Researcher: The surface to cover is a patch on a fibronectin type-III domain protein, where the edge of a few strands meets neighbouring loops that carry both positive and negative charges. The binder is an 81-residue, three-helix minibinder.

Target sequence: MADVTFDIYDANNTKVVDAQASPVSITGLKPNTTYKGYQATYAGKSDKTAIPDFTTLDVVSGAPTLAVTPGDGKVDVTLTAGTNSGSDVTDYKVYYTDGKTPLTMDLKGSLTGTITGLTNGTEYTFQAVAVNGAGESDKSSSVTSTPVAPKPTVGSVTTTATTATIPLN

Starting binder sequence: SLEEKIKELLEKIFGGEPNQEAYLKFTGLVDRELKKKGLSSEERNKIEIKSYKKMAKEYEAGEKSYEELAKDIVKFLAKVN

The predicted pose of the binder on its target:
């Protein structure tokens, strides 16, 4: 009597669970996914009972990866999306610090952005997250970057016996 | 001890030039303790930023010593559900 077992069929009438006792577990499903048309039978029988539609829980996205390029009082950030098996990513955020102050930049739905108002010569550390319906991912690996002031460029120098003319930009 | 480690990190963060290594070690330590409590990444990030800003404000106002701040952080981490 403890040996009553069940088969489960998917919407294509493919057996996905073979002869399991109640309660039956279906594994290998995708997150945040509605499954329709599943059916149950007693193991080895053909009379099927419809399983109501069911939706798996959402999961956070995998962490993005982050590249940072320094500029004058700024950095440019470029994210590469991580693996996401849950709902669509809607936001990317960058957490950063000068070693004392926590700061945040919201990139919205963009994988790129510019963080301004930084101090040239100060090293900053950056970490990014992806946000979907389940919340924030884990933070990316940290990346450091130091904004740099521009230097002038020198054009062609000309001279006389007593002068030099130095074009600068 | 956890308290001593936190105190040393706070001394490095607030006691001189900004110190990214000490900052990251401190936030990483706090994040790991919050993760043990089962909090989501979003919850941990919010708590870390808010609690750090409160602590930094108390330090800058001269309200608490490094020892007192470290003790408060250990007590806070023990209470987080």
């Amino acid at each position: 009597m403890a040996d009553v077992t069940f088969d489960i069929y998917d919407a294509n009438n493919t057996k996905v669970v073979d002869a399991q006792a109640s309660p039956v577990s279906i594994t290998g499903l995708k997150p945040n996914t509605t499954y329709k048309g599943y059916q149950a039978t007693y193991a080895g029988k053909s009379d099927k009972t419809a399983i109501p539609d069911f939706t798996t829980l959402d999961v956070v996205s995998g962490a993005p990866t982050l590249a940072v390029t320094p500029g004058d009082g700024k950095v440019d950030v470029t994210l590469t999306a991580g693996t996401n098996s849950g709902s669509d990513v809607t936001d990317y955020k960058v957490y950063y610090t000068d070693g004392k102050t926590p700061l945040t930049m919201d990139l919205k739905g963009s994988l790129t952005g510019t963080i301004t108002g930084l101090t040239n010569g100060t090293e900053y550390t950056f970490q990014a997250v992806a946000v979907n319906g389940a919340g924030e991912s884990d933070k990316s690996s940290s990346v450091t970057s130091t904004p740099v002031a521009p230097k002038p460029t020198v054009g062609s120098v000309t001279t006389t016996a007593t002068t030099a003319t130095i074009p600068l930009n | 001890s956890l308290e001593e480690k936190i105190k040393e990190l706070l001394e490095k963060i607030f006691g001189g030039e900004p110190n990214q290594e000490a900052y990251l070690k401190f936030t990483g330590l706090v994040d790991r303790e919050l993760k043990k409590k089962g909090l989501s990444s979003e919850e941990r990030n919010k708590i870390e930023i808010k609690s750090y800003k409160k602590m930094a404000k108390e330090y800058e106002a001269g309200e608490k010593s490094y020892e007192e701040l470290a003790k408060d952080i250990v007590k806070f981490l023990a209470k987080v559900n």

What holds the two together at the outset?

Modeller: In the predicted complex, the binder's helix 2 lies over the target's Asp98, Gly99 and Lys100 and reaches Thr125. Its helix 3 covers Tyr95 and Pro102, then meets a charged loop running from Glu136 to Lys139. There, the binder's Arg44 pairs with the target's Asp138, and its Glu48 with Lys139. Every structure here is a model, and each effect on binding is a computed judgement from how a structure prediction model scored the interface, not a measurement.

Researcher: Rate this triple replacement as a modification to the binder's binding: alanine in place of Ile13, leucine in place of Asn19 and arginine in place of Glu60.

Modeller: Harmful, most likely, and by a wide margin, so the parent sequence stays. Ile13, in helix 1, only grazes the target's Gly99 and Lys100, Asn19 in the next loop only grazes Gly99, and Glu60 has no steady contact. In the mutant, the model can't settle on a way to dock the binder. Such light contacts don't explain so large a predicted loss, and the three replacements can't be separated.

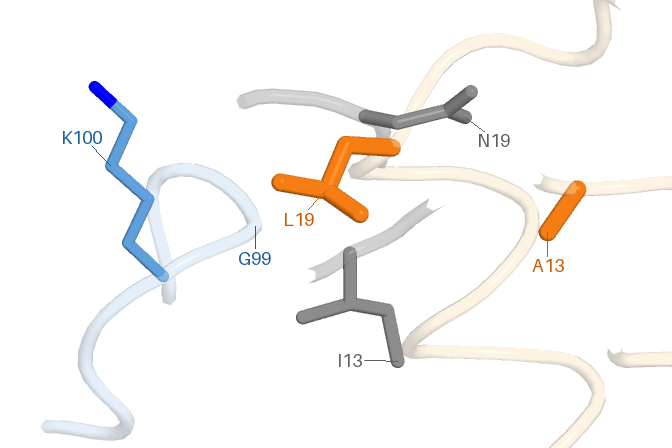
Leucine in place of Asn19 and alanine in place of Ile13, near the target's Gly99 and Lys100, with old side chains gray, new ones orange and target residues blue. Dashes in these pictures mark polar contacts in a single prediction; some don't hold up in repeat predictions, and the text doesn't count them.

Researcher: Relative to the parent sequence, would tyrosine in place of Ile13, serine in place of Leu24 and glutamate in place of Ser41 be expected to raise or lower binding?

Modeller: Lower it, most likely, and by a lot; the parent sequence is kept. Leu24, in helix 2, rests against the target's Thr125, and Ser41, at the start of helix 3, hydrogen-bonds to Asp138. The mutant has no reliable docked structure to compare. Serine is smaller and more polar than leucine, so lost nonpolar contact at position 24 may contribute, though the other two replacements share the blame.

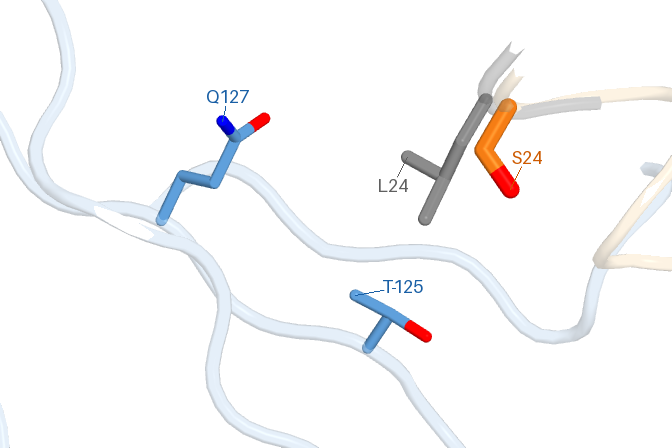
Serine in place of Leu24, laid onto the earlier design's pose, with the target's Thr125 and Gln127.

Researcher: Is the mutant with isoleucine in place of Gln20, alanine in place of Ser41 and arginine in place of Lys53 a stronger binder than the parent sequence?

Modeller: Yes, much stronger by prediction, and it becomes the parent sequence. Gln20, in helix 2, hydrogen-bonds to Thr125 and to the backbone of Glu123 on the target. Ile20 gives up both bonds but lies against Asp98, Gly99, Glu123, Tyr124 and Thr125. In helix 3, Ala41 loses the hydrogen bond to Asp138, Arg53 gains one to the backbone of Pro102, and the unchanged Glu42 gains one to the backbone of Glu136. Wider nonpolar contact at position 20 may outweigh the lost bonds, but the gain belongs to the set.

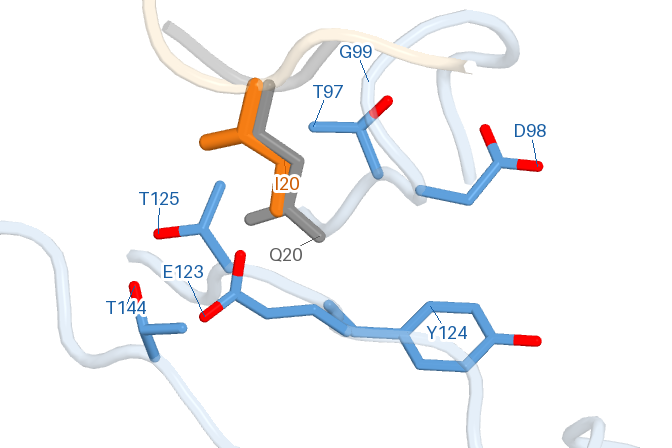
Isoleucine in place of Gln20, with the target's Asp98, Gly99, Glu123, Tyr124 and Thr125 among the residues drawn.

Researcher: I wonder if you could help me understand the effect of isoleucine in place of Phe14, glutamate in place of Lys25 and proline in place of Ser40 on how well the binder recognises the target.

Modeller: Recognition improves, according to the prediction, and this mutant is the new parent sequence. Phe14, in helix 1, lies on the target's Lys100, while Ile14 only brushes it. Positions 25 and 40 have no steady contact before or after. The gains appear at unchanged binder residues: Pro18 now covers Lys100, Asn19 forms a backbone-to-backbone hydrogen bond with Gly99, and Asn45 rests on Lys139. A small shift in docking could account for this, but which replacement causes it is unclear.

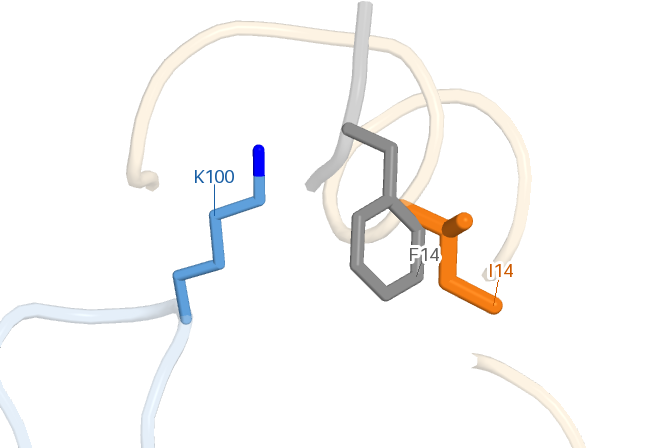
Isoleucine in place of Phe14, beside the target's Lys100.

Researcher: Rate tyrosine in place of Lys35, isoleucine in place of Tyr52 and alanine in place of Arg53 as a modification to the binder's binding.

Modeller: Harmful, most likely, and severely so; the parent sequence stands. Lys35, in helix 2, lightly touches the target's Asp138. In helix 3, Tyr52 covers Lys100 and Pro102 and hydrogen-bonds to the backbone of Lys100, while Arg53 hydrogen-bonds to the backbone of Pro102. The mutant's docking is too uncertain to read. Alanine's side chain can't form hydrogen bonds, so the loss at position 53 may matter, but the trio hides its separate effects.

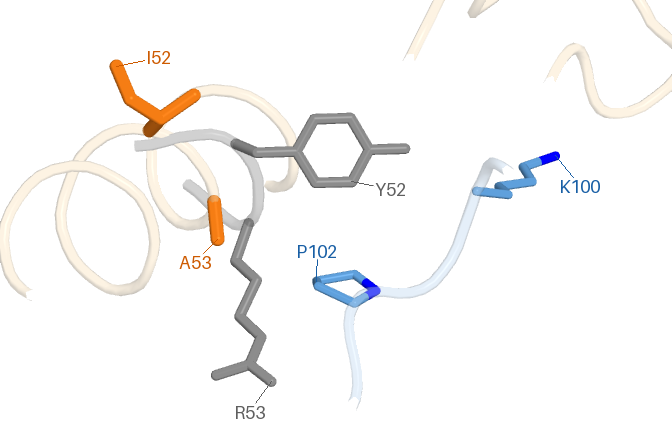
Isoleucine in place of Tyr52 and alanine in place of Arg53, laid onto the earlier design's pose, with the target's Lys100 and Pro102.

Researcher: Relative to the parent sequence, would aspartate in place of Asn19, lysine in place of Glu48 and valine in place of Ile49 be expected to raise or lower binding?

Modeller: Lower it, most likely, and steeply, so nothing is carried forward. Asn19 holds the target's Gly99 through its backbone, Glu48 forms a salt bridge with Lys139, and Ile49, also in helix 3, rests on Tyr95 and Pro102. No dependable interface remains in the model. Lysine at position 48 would set positive against positive at Lys139, a plausible part of the problem, though not an isolated one.

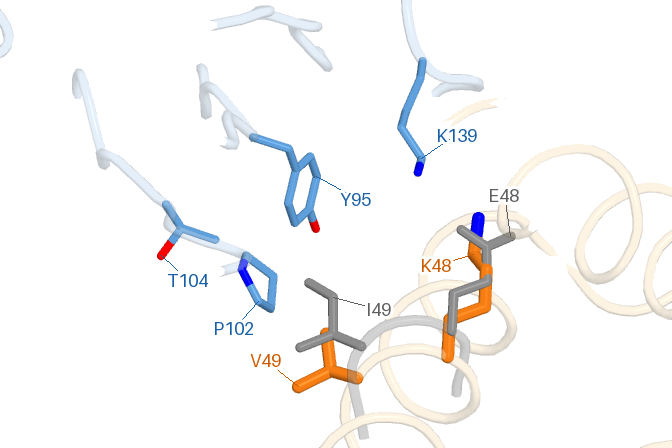
Valine in place of Ile49 and lysine in place of Glu48, laid onto the earlier design's pose, with the target's Tyr95, Pro102, Thr104 and Lys139.

Researcher: Is the mutant with proline in place of Ile20, glutamate in place of Ala41 and aspartate in place of Asn45 a stronger binder than the parent sequence?

Modeller: No, far weaker by prediction, and the parent sequence is unchanged. Ile20 covers the target's stretch from Glu123 to Thr125 as well as Asp98 and Gly99. Ala41 lies lightly near Asp138, and Asn45 contacts Tyr95 and Lys139 and hydrogen-bonds to Glu136. The mutant gives no trustworthy contacts. Proline fits poorly within a helix, so position 20 is a reasonable suspect, but only one of three.

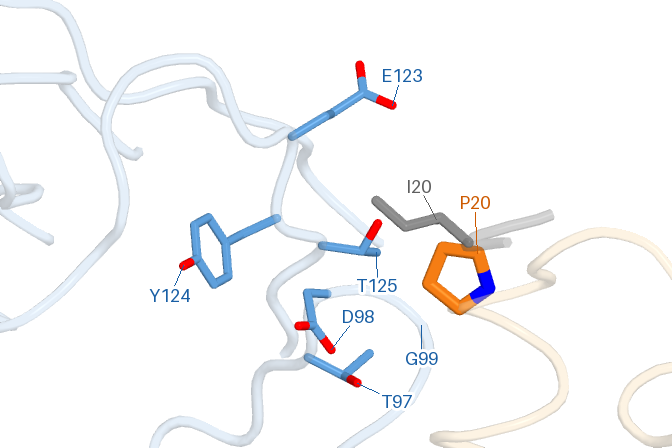
Proline in place of Ile20, with the target's Asp98, Gly99, Glu123, Tyr124 and Thr125 among the residues drawn.

Researcher: I wonder if you could help me understand the effect of arginine in place of Glu17, proline in place of Ile20 and serine in place of Leu24 on how well the binder recognises the target.

Modeller: Recognition suffers badly in the prediction, and the parent sequence remains. Glu17, in the loop before helix 2, has no steady target contact. Ile20 and Leu24 both do, and they share the target's Thr125. Again the model finds no convincing arrangement. Both helix 2 replacements remove nonpolar side chains suited to this spot, which may explain the loss, but their effects can't be split.

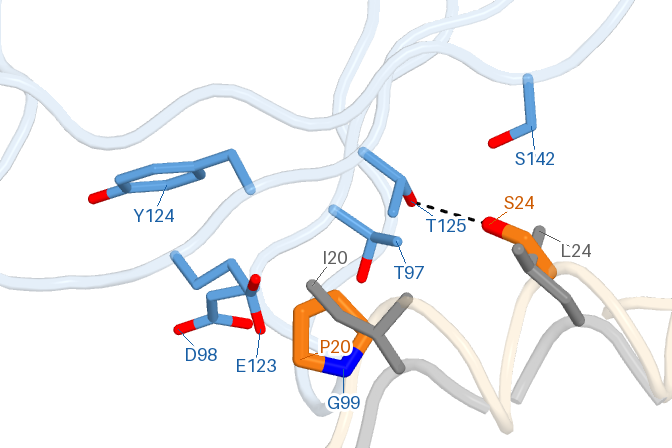
Proline in place of Ile20 and serine in place of Leu24, with the target's Glu123, Tyr124 and Thr125 among the residues drawn.

Researcher: Rate alanine in place of Gly15, isoleucine in place of Leu29 and isoleucine in place of Tyr52 as a modification to the binder's binding.

Modeller: Beneficial, most likely, and this mutant becomes the parent sequence. Tyr52 loses its hydrogen bond to the backbone of the target's Lys100 and its contact with that residue, yet Ile52 still covers Pro102. Positions 15 and 29 touch nothing on the target before or after. The contacts therefore don't explain the gain. They do show that Ile52 is tolerated here, so it is unlikely to be the sole cause of the earlier failure alongside Tyr35 and Ala53.

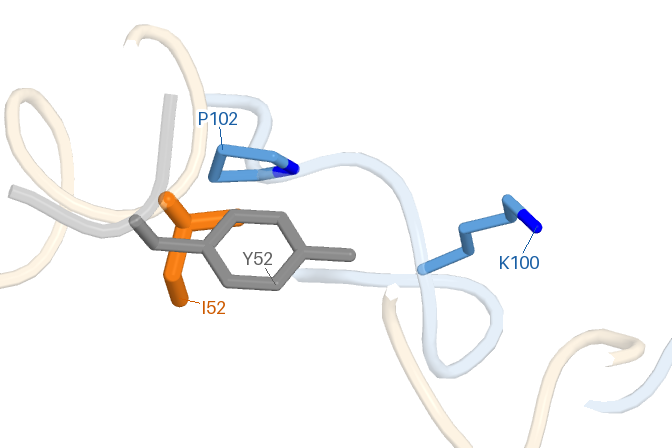
Isoleucine in place of Tyr52, with the target's Lys100 and Pro102.

Researcher: Relative to the parent sequence, would tyrosine in place of Pro18, tyrosine in place of Glu42 and asparagine in place of Arg44 be expected to raise or lower binding?

Modeller: Lower it, most likely, by a large amount; the parent sequence holds. Pro18, in the loop before helix 2, covers the target's Asp98 and Lys100. In helix 3, Glu42 hydrogen-bonds to the backbone of Glu136, and Arg44 forms a salt bridge with Asp138. The mutant's interface can't be modelled with any certainty. Asparagine carries no charge to pair with Asp138, which may be part of the cost.

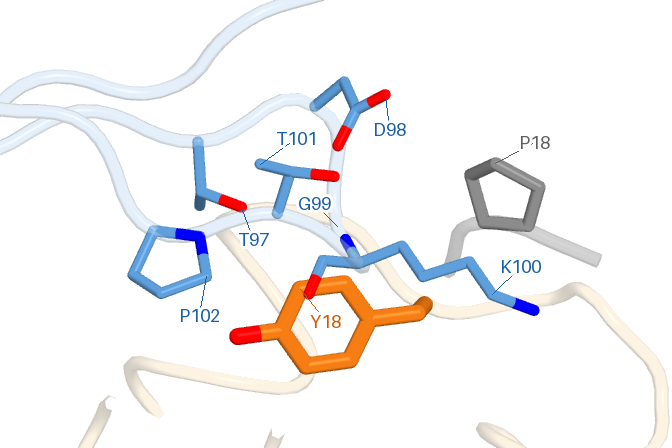
Tyrosine in place of Pro18, laid onto the earlier design's pose, with the target's Asp98, Gly99 and Lys100 among the residues drawn.

Researcher: Is the mutant with asparagine in place of Pro18, valine in place of Glu42 and tyrosine in place of Asn45 a stronger binder than the parent sequence?

Modeller: No, much weaker by prediction, so the parent sequence is retained. Pro18 meets the target's Asp98 and Lys100, Glu42 bonds to the backbone of Glu136, and Asn45 bonds to Glu136 while touching Tyr95 and Lys139. The new contacts can't be read. Valine's side chain can't form the hydrogen bond that Glu42 makes, a likely loss, but all three positions are in play.

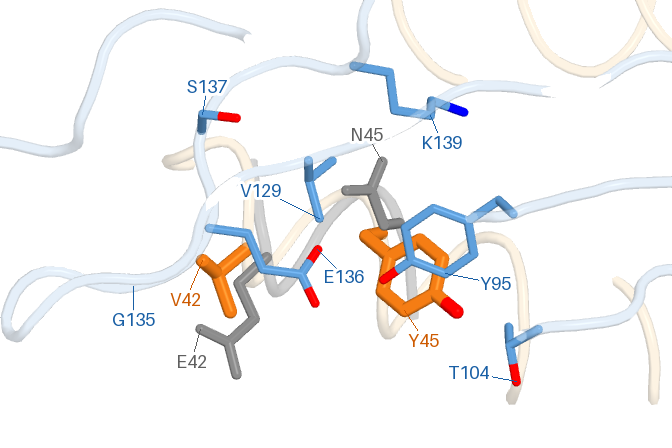
Tyrosine in place of Asn45 and valine in place of Glu42, laid onto the earlier design's pose, with the target's Tyr95, Glu136 and Lys139 among the residues drawn.

Researcher: I wonder if you could help me understand the effect of phenylalanine in place of Leu24, phenylalanine in place of Ile49 and alanine in place of Arg53 on how well the binder recognises the target.

Modeller: Recognition suffers greatly in the prediction, and the parent sequence stays. This time the contacts are readable. Phe24 reaches the target's Thr97 and Gln127 as well as Thr125, and Phe49 adds Leu103 and Thr104 to Tyr95 and Pro102. But Ala53 loses the hydrogen bond to the backbone of Pro102, and the binder's Lys35 loses its salt bridge with Asp138. Those lost polar contacts may outweigh the added aromatic surface.

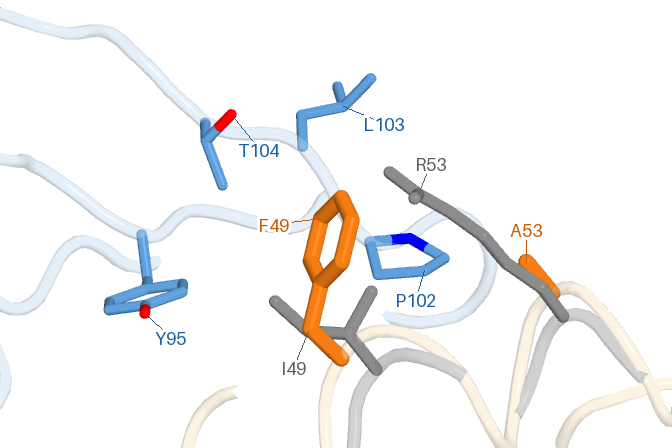
Phenylalanine in place of Ile49 and alanine in place of Arg53, with the target's Tyr95, Pro102, Leu103 and Thr104.

Researcher: Rate leucine in place of Pro18, asparagine in place of Ile20 and tyrosine in place of Glu42 as a modification to the binder's binding.

Modeller: Harmful, most likely, and strongly so; the parent sequence is kept. Pro18 and Ile20 both meet the target's Asp98, Ile20 continues across to Thr125, and Glu42 holds the backbone of Glu136. The mutant has no settled docking. Asparagine is polar where isoleucine offers a nonpolar surface, a possible contributor that this combination can't confirm.

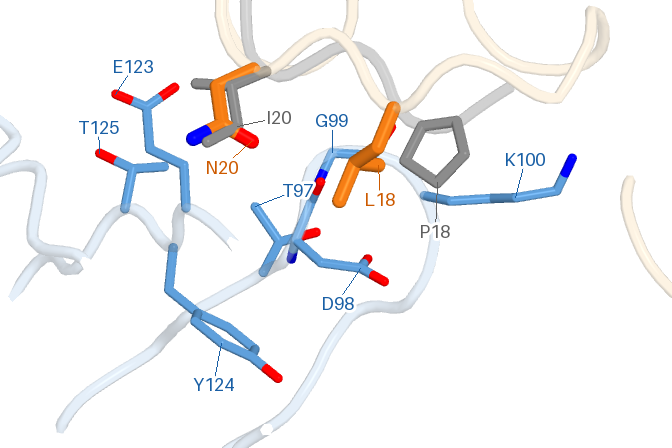
Asparagine in place of Ile20 and leucine in place of Pro18, laid onto the earlier design's pose, with the target's Asp98, Lys100 and Thr125 among the residues drawn.

Researcher: Relative to the parent sequence, would lysine in place of Glu42, phenylalanine in place of Arg44 and lysine in place of Arg53 be expected to raise or lower binding?

Modeller: Lower it, most likely, and heavily, leaving the parent sequence in place. Lys42 only skims the target's Gly135 and Glu136, losing Glu42's hydrogen bond. Phe44 makes no steady contact, and Lys53 still covers Pro102 but without Arg53's hydrogen bond. The binder's Asp31 gains a salt bridge with Lys139. Phenylalanine has no charge to offer Asp138, so the lost pairing at position 44 probably hurts, along with the other losses.

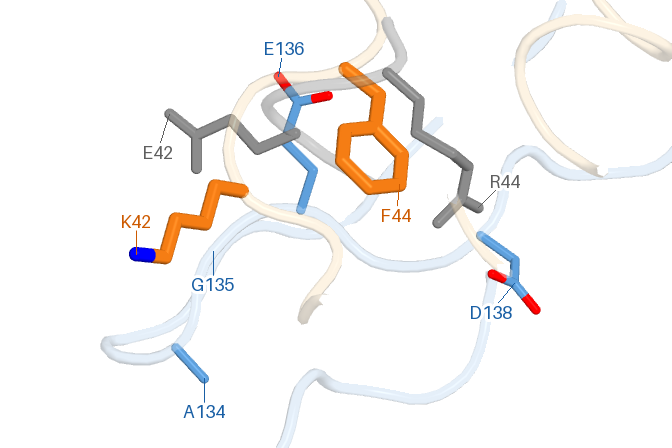
Lysine in place of Glu42 and phenylalanine in place of Arg44, with the target's Ala134, Gly135, Glu136 and Asp138.

Researcher: Is the mutant with leucine in place of Ile13, tryptophan in place of Tyr23 and lysine in place of Ala41 a stronger binder than the parent sequence?

Modeller: No, far weaker by prediction, and the parent sequence is unchanged. Tyr23, in helix 2, covers the target's Thr97, Gly99 and Lys100, while Ile13 and Ala41 make only light contact. The model offers no firm docking for the mutant. Tryptophan is bulkier than tyrosine and may crowd this spot, but that remains a guess with three replacements together.

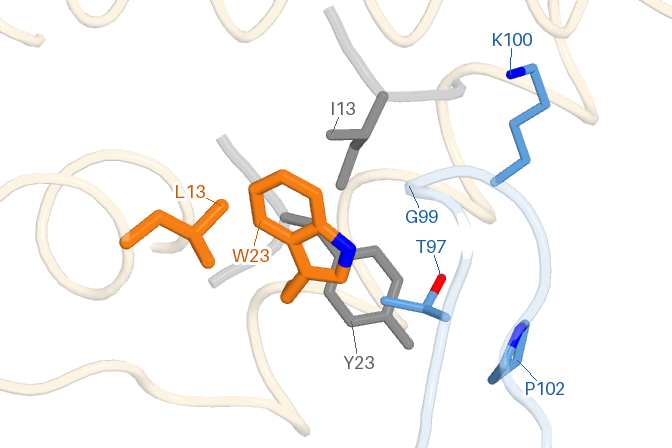
Tryptophan in place of Tyr23 and leucine in place of Ile13, with the target's Thr97, Gly99, Lys100 and Pro102.

Researcher: Which sequence stands as the best overall?

Modeller: The parent sequence that entered this last comparison, the one with Ala15, Ile29 and Ile52. It is predicted to bind far more strongly than the starting design, though whether it binds in reality is unknown.

Best binder sequence: SLEEKIKELLEKIIAGEPNIEAYLEFTGIVDRELKKKGLPAEERNKIEIKSIRKMAKEYEAGEKSYEELAKDIVKFLAKVN

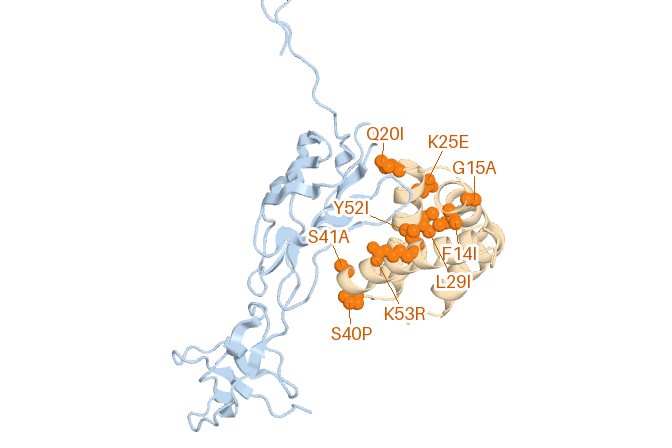
The whole final complex, with the target pale blue, the binder pale orange and the side chains that differ from the start shown as orange spheres.

Researcher: What, then, does this target want from a binder?

Modeller: The predictions favor a nonpolar centre with well-matched charges around it. In helix 2, they favor isoleucine at position 20 and leucine at 24, against the target's Thr125 and its neighbours, with Tyr23 over Gly99 and Lys100. In helix 3, they favor Ile49 and Ile52 around Pro102, with Arg53 bonding to that residue's backbone.

For charge, they favor positive side chains at 35 and 44 facing Asp138, and a negative one at 48 facing Lys139. Glu42 looks worth keeping despite sitting near the target's Glu136, because it bonds to that residue's backbone. Asn45 suits the same loop, Pro18 and Asn19 suit the edge near Gly99 and Lys100, and position 41 does best with a small alanine.

What to avoid is less certain, since no failed replacement is tested alone. Proline or asparagine at 20, serine or phenylalanine at 24, uncharged side chains at 44, and alanine or lysine at 53 appear only in mutants predicted to be much weaker. Added contact is no guarantee either: the two new phenylalanines touch more of the target, and their mutant still falls far behind.